A Minibinder for a Bacterial CoA-Binding Domain-Containing Protein

The target, a bacterial CoA-binding domain-containing protein: MMDLAPYQDPLTIQRVLHATRTIAVVGLSKNELRASYFVGYYLKRHGYRVIPVNPREPEILGETSYPSLRHAQDAVPEKIDLVNVFRAPDALPGIAEEAVAIGASTLWCQFGVINAEGAQIATDGGVTVVMDRCLKVEHARYVGRMHWLGFNTQRITAVRGQLQ

The starting design, a 69-residue minibinder: DEEIEEIIRDFLRELREMFRDLVELIRDNPGISWDSIFSEDGEEIIQIFGPEFRVIMEDFIREMERLLQ

The predicted pose of the binder on its target:
Amino acid sequence: MMDLAPYQDPLTIQRVLHATRTIAVVGLSKNELRASYFVGYYLKRHGYRVIPVNPREPEILGETSYPSLRHAQDAVPEKIDLVNVFRAPDALPGIAEEAVAIGASTLWCQFGVINAEGAQIATDGGVTVVMDRCLKVEHARYVGRMHWLGFNTQRITAVRGQLQ
Amino acid sequence: DEEIEEIIRDFLRELREMFRDLVELIRDNPGISWDSIFSEDGEEIIQIFGPEFRVIMEDFIREMERLLQ
């Protein structure tokens, strides 16, 4: 049984959320009722550059979709900071290898995407791993709500932000 | 007490924002309806809300425990 605690540290998650600008969403579905679509929609609405990675679609969320992380990184001028994964767990090792190869900072595996080999590959390549967490849920928790309140790290030392 | 009220206000705001995210999704994606969200086809979207509500509740409880010792 894999211990997930190393991949779910709140301070690491907060740093990742604030540092990230460009997100490749691997397994982003064109189906508007899938979790990947909702999360991709949310991220785009909140100012992230969202790049779909799905070989079956030419376009998702109004963005060009690429067949692989390599194709995406080669095609876009932005540095892909975060690789967000909505794929079966056994696909993770290959995705982790590509995340390392393109020099991404973070591999973020959504709910249920749990794979020890993938986590090890990313870690060995210097890529921060978040696992079995939803980027929307964590962003809303730490950043989205901070935006409404201004600066909100109220559980630590931050001054409460302005809402008026 | 001001601190208790602030924690309750934060909790209620977080719930409001969680539901607003869904409303905005439906509004901006006319192929989605409330009926489709609560059908078998919408299960994945609904399953985001369970964990999201759980973290909202965890944050609320943690702040109350900190305040009330």

The site on the target is mostly helical. Leu33, Ala35, Tyr37, Phe38 and Tyr41 form a largely nonpolar patch bordered by Glu32, Arg34 and Arg45, while a second stretch presents the basic side chains of Lys136, Arg141 and Arg145, together with Val137 and Trp148. The binder meets this surface mainly through its first and third helices and the loop after the first. All structures and binding changes described here are computed, not measured. Each candidate is made from the current lead, which at first is the starting design.

The first candidate carries V55T in the third helix, where the binder's Val55 rests against the target's Arg141. Per the model, binding moves upward, and this candidate becomes the current lead. Thr55 keeps the old contact and adds a hydrogen bond to target Arg145. Threonine is about the size of valine, so the gain probably comes from offering the arginine a polar partner without demanding more room.

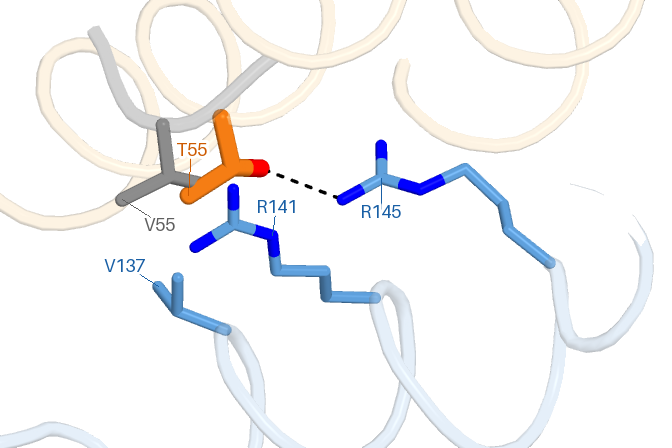
V55T with target Val137, Arg141 and Arg145, showing the old side chain in gray, the new one in orange and the target's residues in blue. In every panel, a dashed line is a polar contact in that particular model; the description keeps to bonds found in a majority of the models.

The substitution I45Y replaces a third-helix isoleucine that lies against the target's Leu33 and Phe38. Placed in the current lead, it shifts predicted binding unfavorably. The tyrosine keeps both neighbors and forms a hydrogen bond to the backbone of target Glu32, but the binder's Leu25, Asn29 and Ile32 all lose packing nearby. The larger ring seems to win its bond at the expense of the surrounding fit.

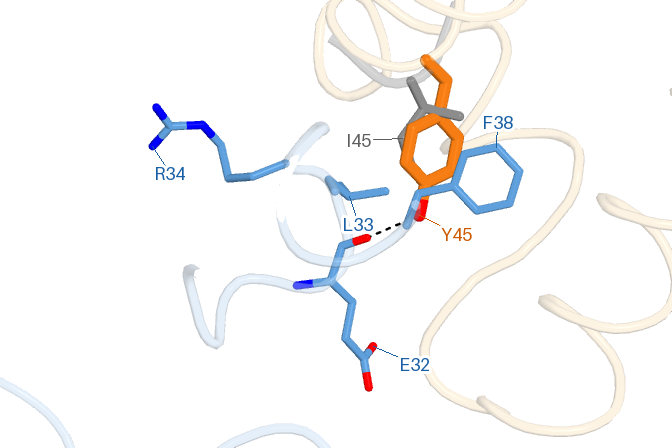
I45Y with target Glu32, Leu33, Arg34 and Phe38.

The next candidate combines D10W, E44I and E52V. Binder Asp10 touches target Trp148; Glu44 forms a salt bridge with target Arg34 and a hydrogen bond to the backbone of Ala35; and Glu52 pairs with target Lys136 beside Val137. Set against the current lead, its predicted binding is far inferior. The tryptophan still meets Trp148, but the isoleucine takes over target Leu33 and Phe38 from binder Ile45, while binder Glu43 inherits the polar bonds of Glu44. The valine cannot form a salt bridge. Either the rearrangement or the lost charge pair could be responsible.

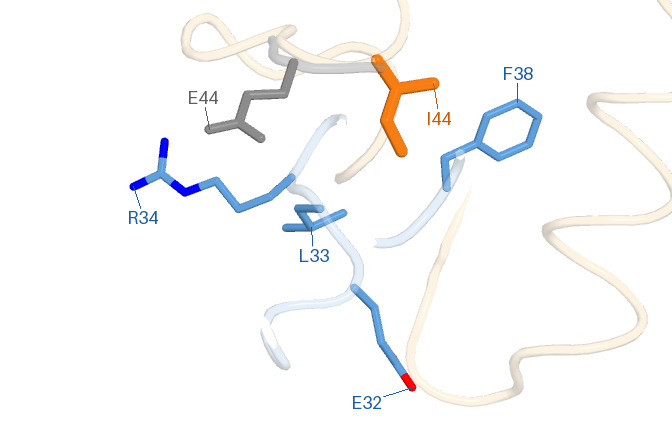
E44I with target Glu32, Leu33, Arg34 and Phe38, the old binder laid onto the new pose.

E5R reverses the charge of a first-helix residue that has no lasting contact with the target. Modelled binding moves neither appreciably up nor down, and the substitution is not kept. The arginine also stays clear of the target, which probably explains the indifference, although binder Ile56 picks up a contact with target Arg145.

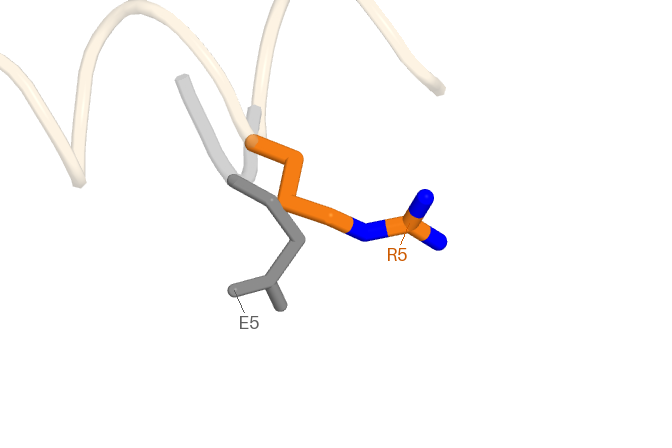
E5R, with no target residue close enough to be drawn.

N29K, D41F and E52F are tried together. Binder Asn29 touches target Glu32 and hydrogen-bonds to Tyr37, binder Asp41 grazes target Leu33, and binder Glu52 holds its salt bridge to target Lys136. The set shifts predicted binding very unfavorably. The model cannot place this candidate reliably, so its contacts are unknown. Losing polar partners on both parts of the site is a plausible cause, but no single substitution can be blamed.

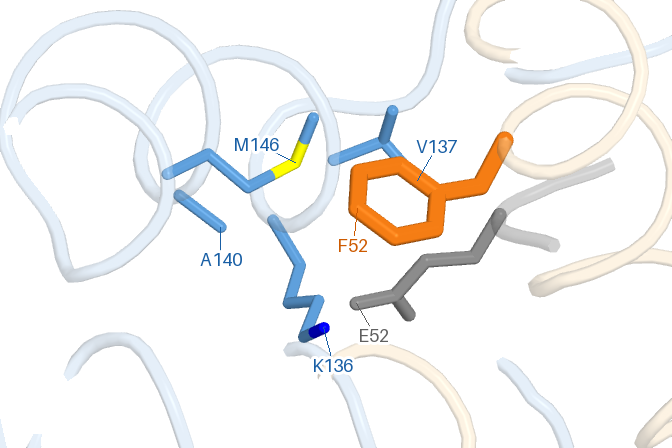
E52F with target Lys136, Val137, Ala140 and Met146.

I32Y alters the loop after the binder's first helix, where the isoleucine sits against the target's Glu32 and Leu33. Compared with the current lead, the variant is computed to be far inferior. The tyrosine touches the same residues, so the contacts do not explain the loss. One possibility is that the loop accommodates a large ring poorly.

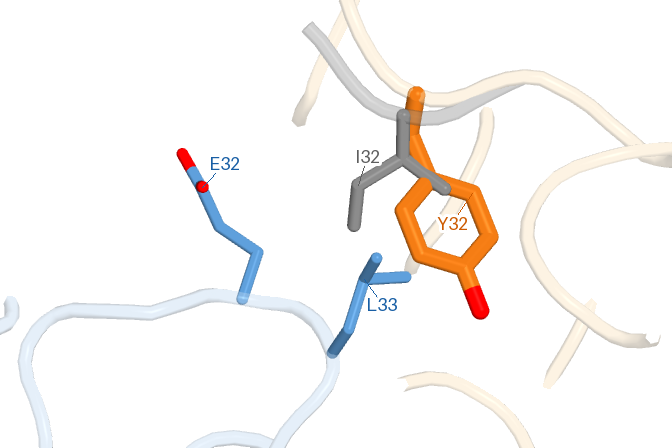
I32Y with target Glu32 and Leu33.

F49R puts arginine in place of a third-helix phenylalanine that meets the ring of target Phe38. Per the model, binding moves sharply downward, and no dependable arrangement of the complex emerges. The likely difficulty is that a charged group, costly to remove from water, now occupies a position suited to nonpolar contact.

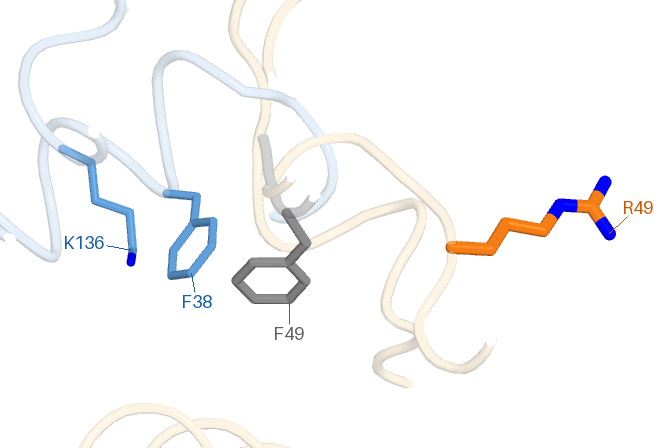
F49R with target Phe38 and Lys136, the variant laid onto the earlier design's pose.

Another candidate joins I45W, I48L and E63Y. In the current lead, Ile45 contacts target Leu33 and Phe38, Ile48 fits against target Ala35, Phe38 and Cys134, and Glu63 lies along target Trp148. Together they produce a large unfavorable shift in predicted binding. The tryptophan adds contact with target Arg34 and a hydrogen bond to the Leu33 backbone, but the leucine retains only Phe38 and the tyrosine leaves Trp148. Binder Asn29 loses packing, and binder Glu58 loses a salt bridge to target Arg141. The result echoes I45Y, although bulk at position 45 is only one possible cause.

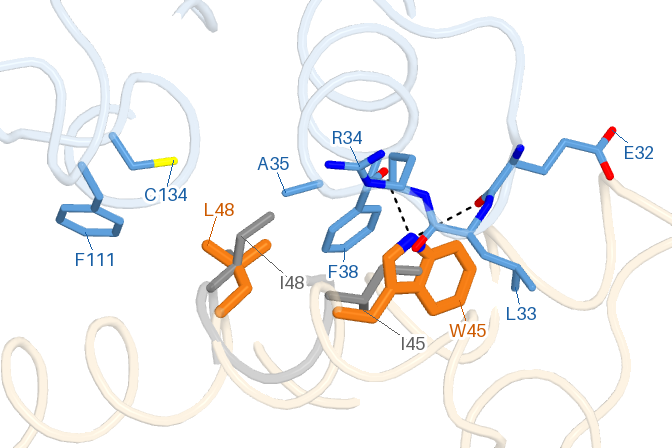
I48L and I45W with target Glu32, Leu33, Arg34, Ala35, Phe38, Phe111 and Cys134.

I32V shortens the loop isoleucine that touches target Glu32 and Leu33. Set against the current lead, its predicted binding is essentially indistinguishable, and isoleucine stays. Valine preserves both contacts, and the backbone of binder Gly31 gains a hydrogen bond to target Glu32. Taken with I32Y, this suggests that a compact, branched, nonpolar side chain is enough here.

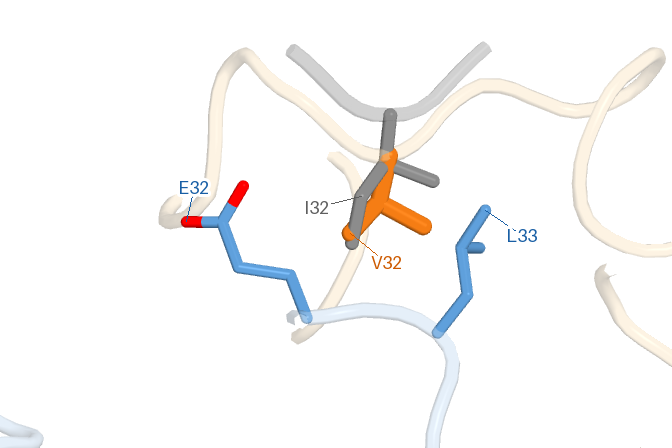
I32V with target Glu32 and Leu33.

E52A changes only the binder glutamate that pairs with target Lys136 and leans on Val137. Modelled binding moves downward. Alanine forms no salt bridge and merely brushes Val137, which suggests that the glutamate contributes through its charge, its reach or both. Its removal may therefore account for part of the losses in the candidates containing E52V and E52F.

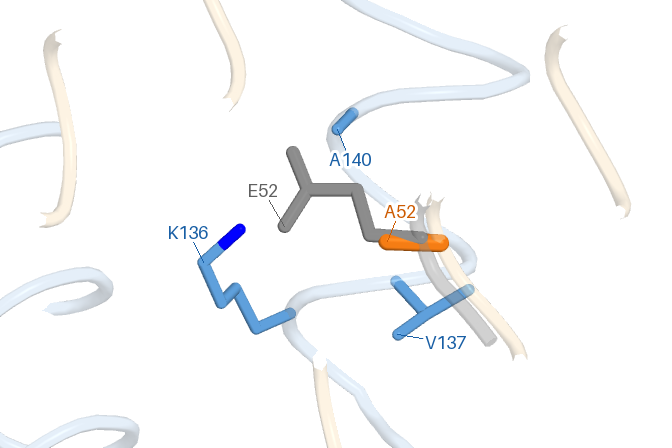
E52A with target Lys136, Val137 and Ala140.

L25E exchanges a first-helix leucine that lies among the target's Tyr37, Phe38 and Tyr41. In the current lead, it shifts computed binding unfavorably. The glutamate reaches Phe38 and Tyr41 but not Tyr37. Nearby, binder Glu24 loses its backbone hydrogen bond to target Tyr41 and binder Asp28 its salt bridge to target Arg45, while contacts around target Arg145 are reshuffled. A carboxylate is probably a poor match for this aromatic surface.

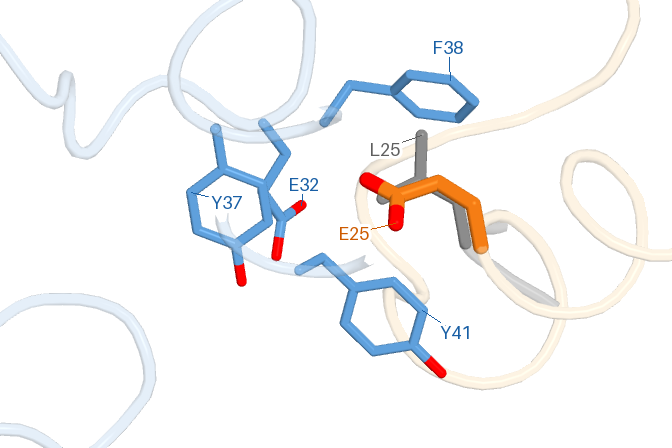
L25E with target Glu32, Tyr37, Phe38 and Tyr41.

E44P replaces the third-helix glutamate that engages target Arg34 and the backbone of Ala35. Against the current lead, the variant's predicted binding is inferior. Proline only skims target Leu33 and Ala35, and a new backbone hydrogen bond between binder Glu43 and target Ala35 apparently does not compensate. The lost polar bonds are a likely cause, though proline may also alter the local backbone.

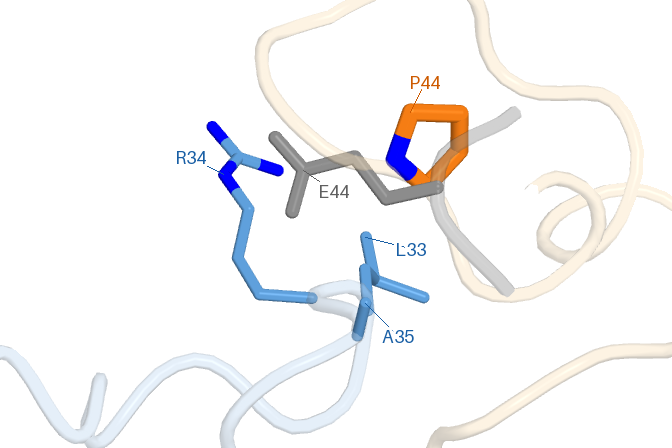
E44P with target Leu33, Arg34 and Ala35.

D59N turns a carboxylate into an amide. In the current lead, Asp59 forms salt bridges with target Arg141 and Arg145 and touches Trp148. Per the model, binding moves steeply downward. Asparagine holds no stable contact, and binder Glu14 also loses its salt bridge to Arg145, although binder Thr55 gains a hydrogen bond to Arg141. Because aspartate and asparagine are so alike in shape, the negative charge appears to be what matters.

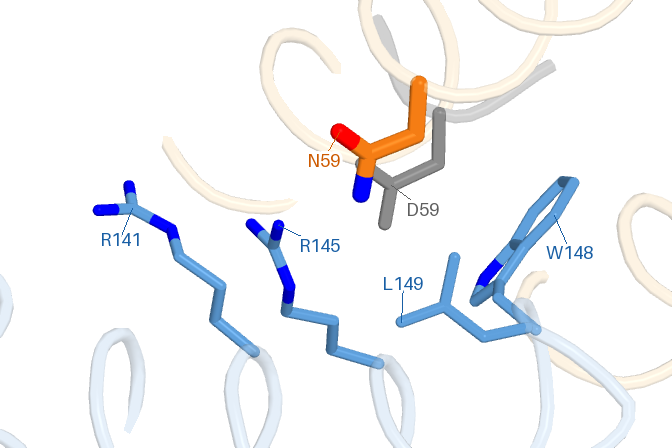
D59N with target Arg141, Arg145, Trp148 and Leu149.

L25F returns to the binder leucine facing target Tyr37, Phe38 and Tyr41. It shifts predicted binding favorably and joins V55T in the current lead. Phenylalanine touches the same rings, and its broad, flat face probably fits them more fully. Elsewhere, binder Ile37, Glu52 and Ile56 gain packing against target Leu33, Lys136 and Arg145, respectively, while binder Asn29 loses packing against Tyr37. Together with L25E, this points to a position that rewards nonpolar surface.

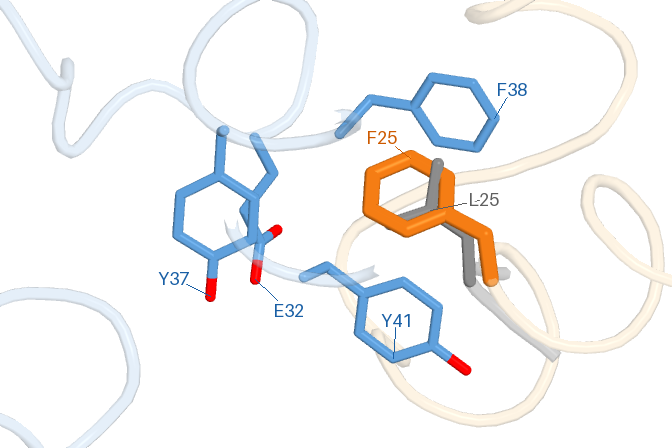
L25F with target Glu32, Tyr37, Phe38 and Tyr41.

E24Q, I32K and D41K come next. Binder Glu24 pairs with target Arg45 and makes a backbone hydrogen bond to Tyr41, while binder Ile32 meets target Glu32 and Leu33, and Asp41 grazes that same leucine. Set against the current lead, the candidate is predicted to be far inferior. Glutamine keeps the backbone bond but not the salt bridge, and binder Asp28 also loses its bridge to Arg45. Binder Lys32 makes no lasting contact, and Lys41 remains marginal. Lost charge pairing and lost loop packing may both contribute.

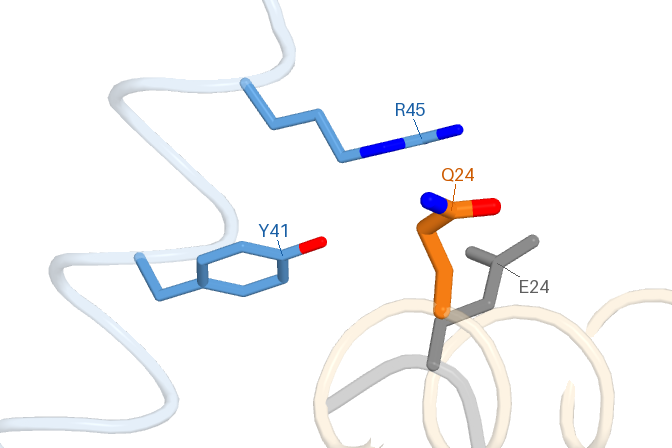
E24Q with target Tyr41 and Arg45.

A further candidate carries D28Y, I56Q and F60W. Binder Asp28 hydrogen-bonds to target Tyr41 and pairs with Arg45, binder Ile56 rests on target Arg145, and binder Phe60 just reaches target Trp148. Modelled binding moves far downward, with the placement too uncertain to assign contacts. The substitutions remove a charge pair and change nonpolar residues that may support the binder's own fold, and these effects cannot be separated.

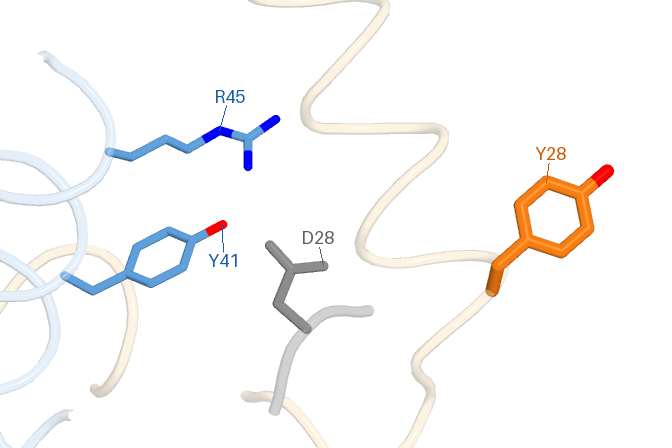
D28Y with target Tyr41 and Arg45, the variant laid onto the earlier design's pose.

I37Q, D59Q and E63V are also combined. In the current lead, Ile37 of the second helix touches target Leu33, Asp59 pairs with target Arg141, and both Asp59 and Glu63 contact target Trp148. The combination shifts predicted binding very unfavorably and yields no trustworthy structure of the complex. Neutralizing position 59 is a reasonable suspect, given D59N, but the other substitutions may share the responsibility.

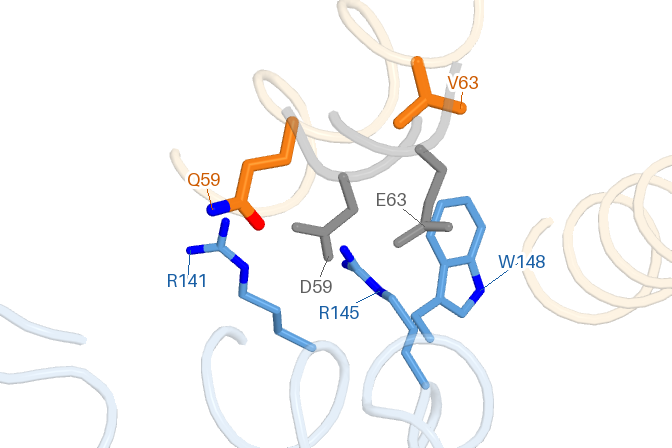
D59Q and E63V with target Arg141, Arg145 and Trp148, the variant laid onto the earlier design's pose.

D1S, E5R and P51A make up the next candidate. Binder Asp1 and Glu5 have no persistent contact with the target, while Pro51, in the third helix, touches target Phe111. Set against the current lead, its predicted binding is superior, and all three substitutions are kept. Alanine still meets Phe111, and the serine and arginine stay off the interface. Binder Ile48 gains contact with target Cys134, while binder Ile37 and Glu52 lose packing against target Leu33 and Lys136. Alanine may make a more regular helix than proline, and E5R alone made no clear difference in an earlier lead, but no variant isolates the source of the gain.

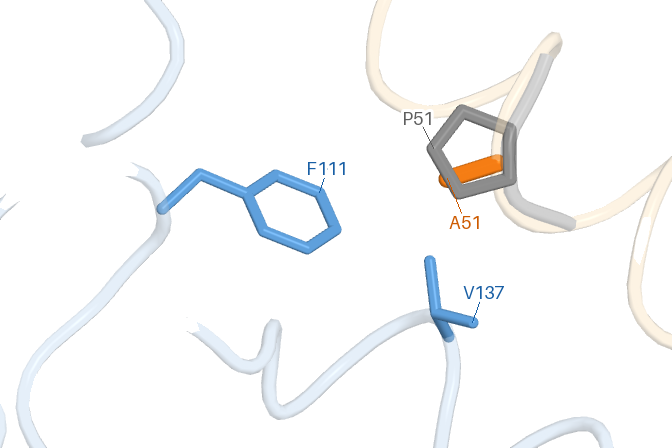
P51A with target Phe111 and Val137.

This candidate is the best design overall. It carries D1S, E5R, L25F, P51A and V55T, its interface is modelled with confidence, and its predicted binding is far better than that of the starting design.

The final sequence: SEEIREIIRDFLRELREMFRDLVEFIRDNPGISWDSIFSEDGEEIIQIFGAEFRTIMEDFIREMERLLQ

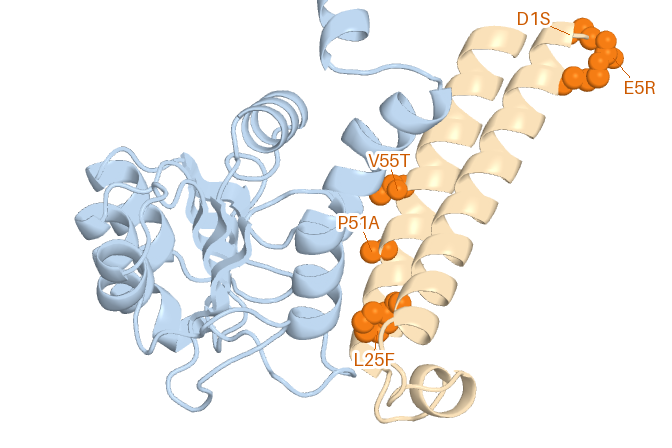
The whole final complex, with the target in pale blue, the binder in pale orange and the side chains that differ from the start as orange spheres.

The predictions favor a binder that covers the target's nonpolar patch around Leu33 and Phe38 with side chains of well-matched size. Phenylalanine is preferred to leucine at binder position 25 and to arginine at 49. Isoleucine or valine serves at 32, and isoleucine at 45 and 48, although 48 is never varied alone. Charged residues at 25 or 49 and large rings at 32 or 45 are disfavored, even when a ring adds a hydrogen bond.

Around that patch, the predictions favor acidic partners for the target's basic residues. The clearest case is binder Asp59 facing target Arg141 and Arg145, where even an amide is very costly, followed by Glu52 facing target Lys136 and Glu44 facing target Arg34. Binder Glu24 and Asp28 appear to serve target Arg45 in the same way, though that evidence comes from combined substitutions. A small hydroxyl-bearing side chain at 55 improves on valine, and alanine at 51 belongs to a favorable set. Above all, the model favors keeping these carboxylates in place and keeping charge off the aromatic surface.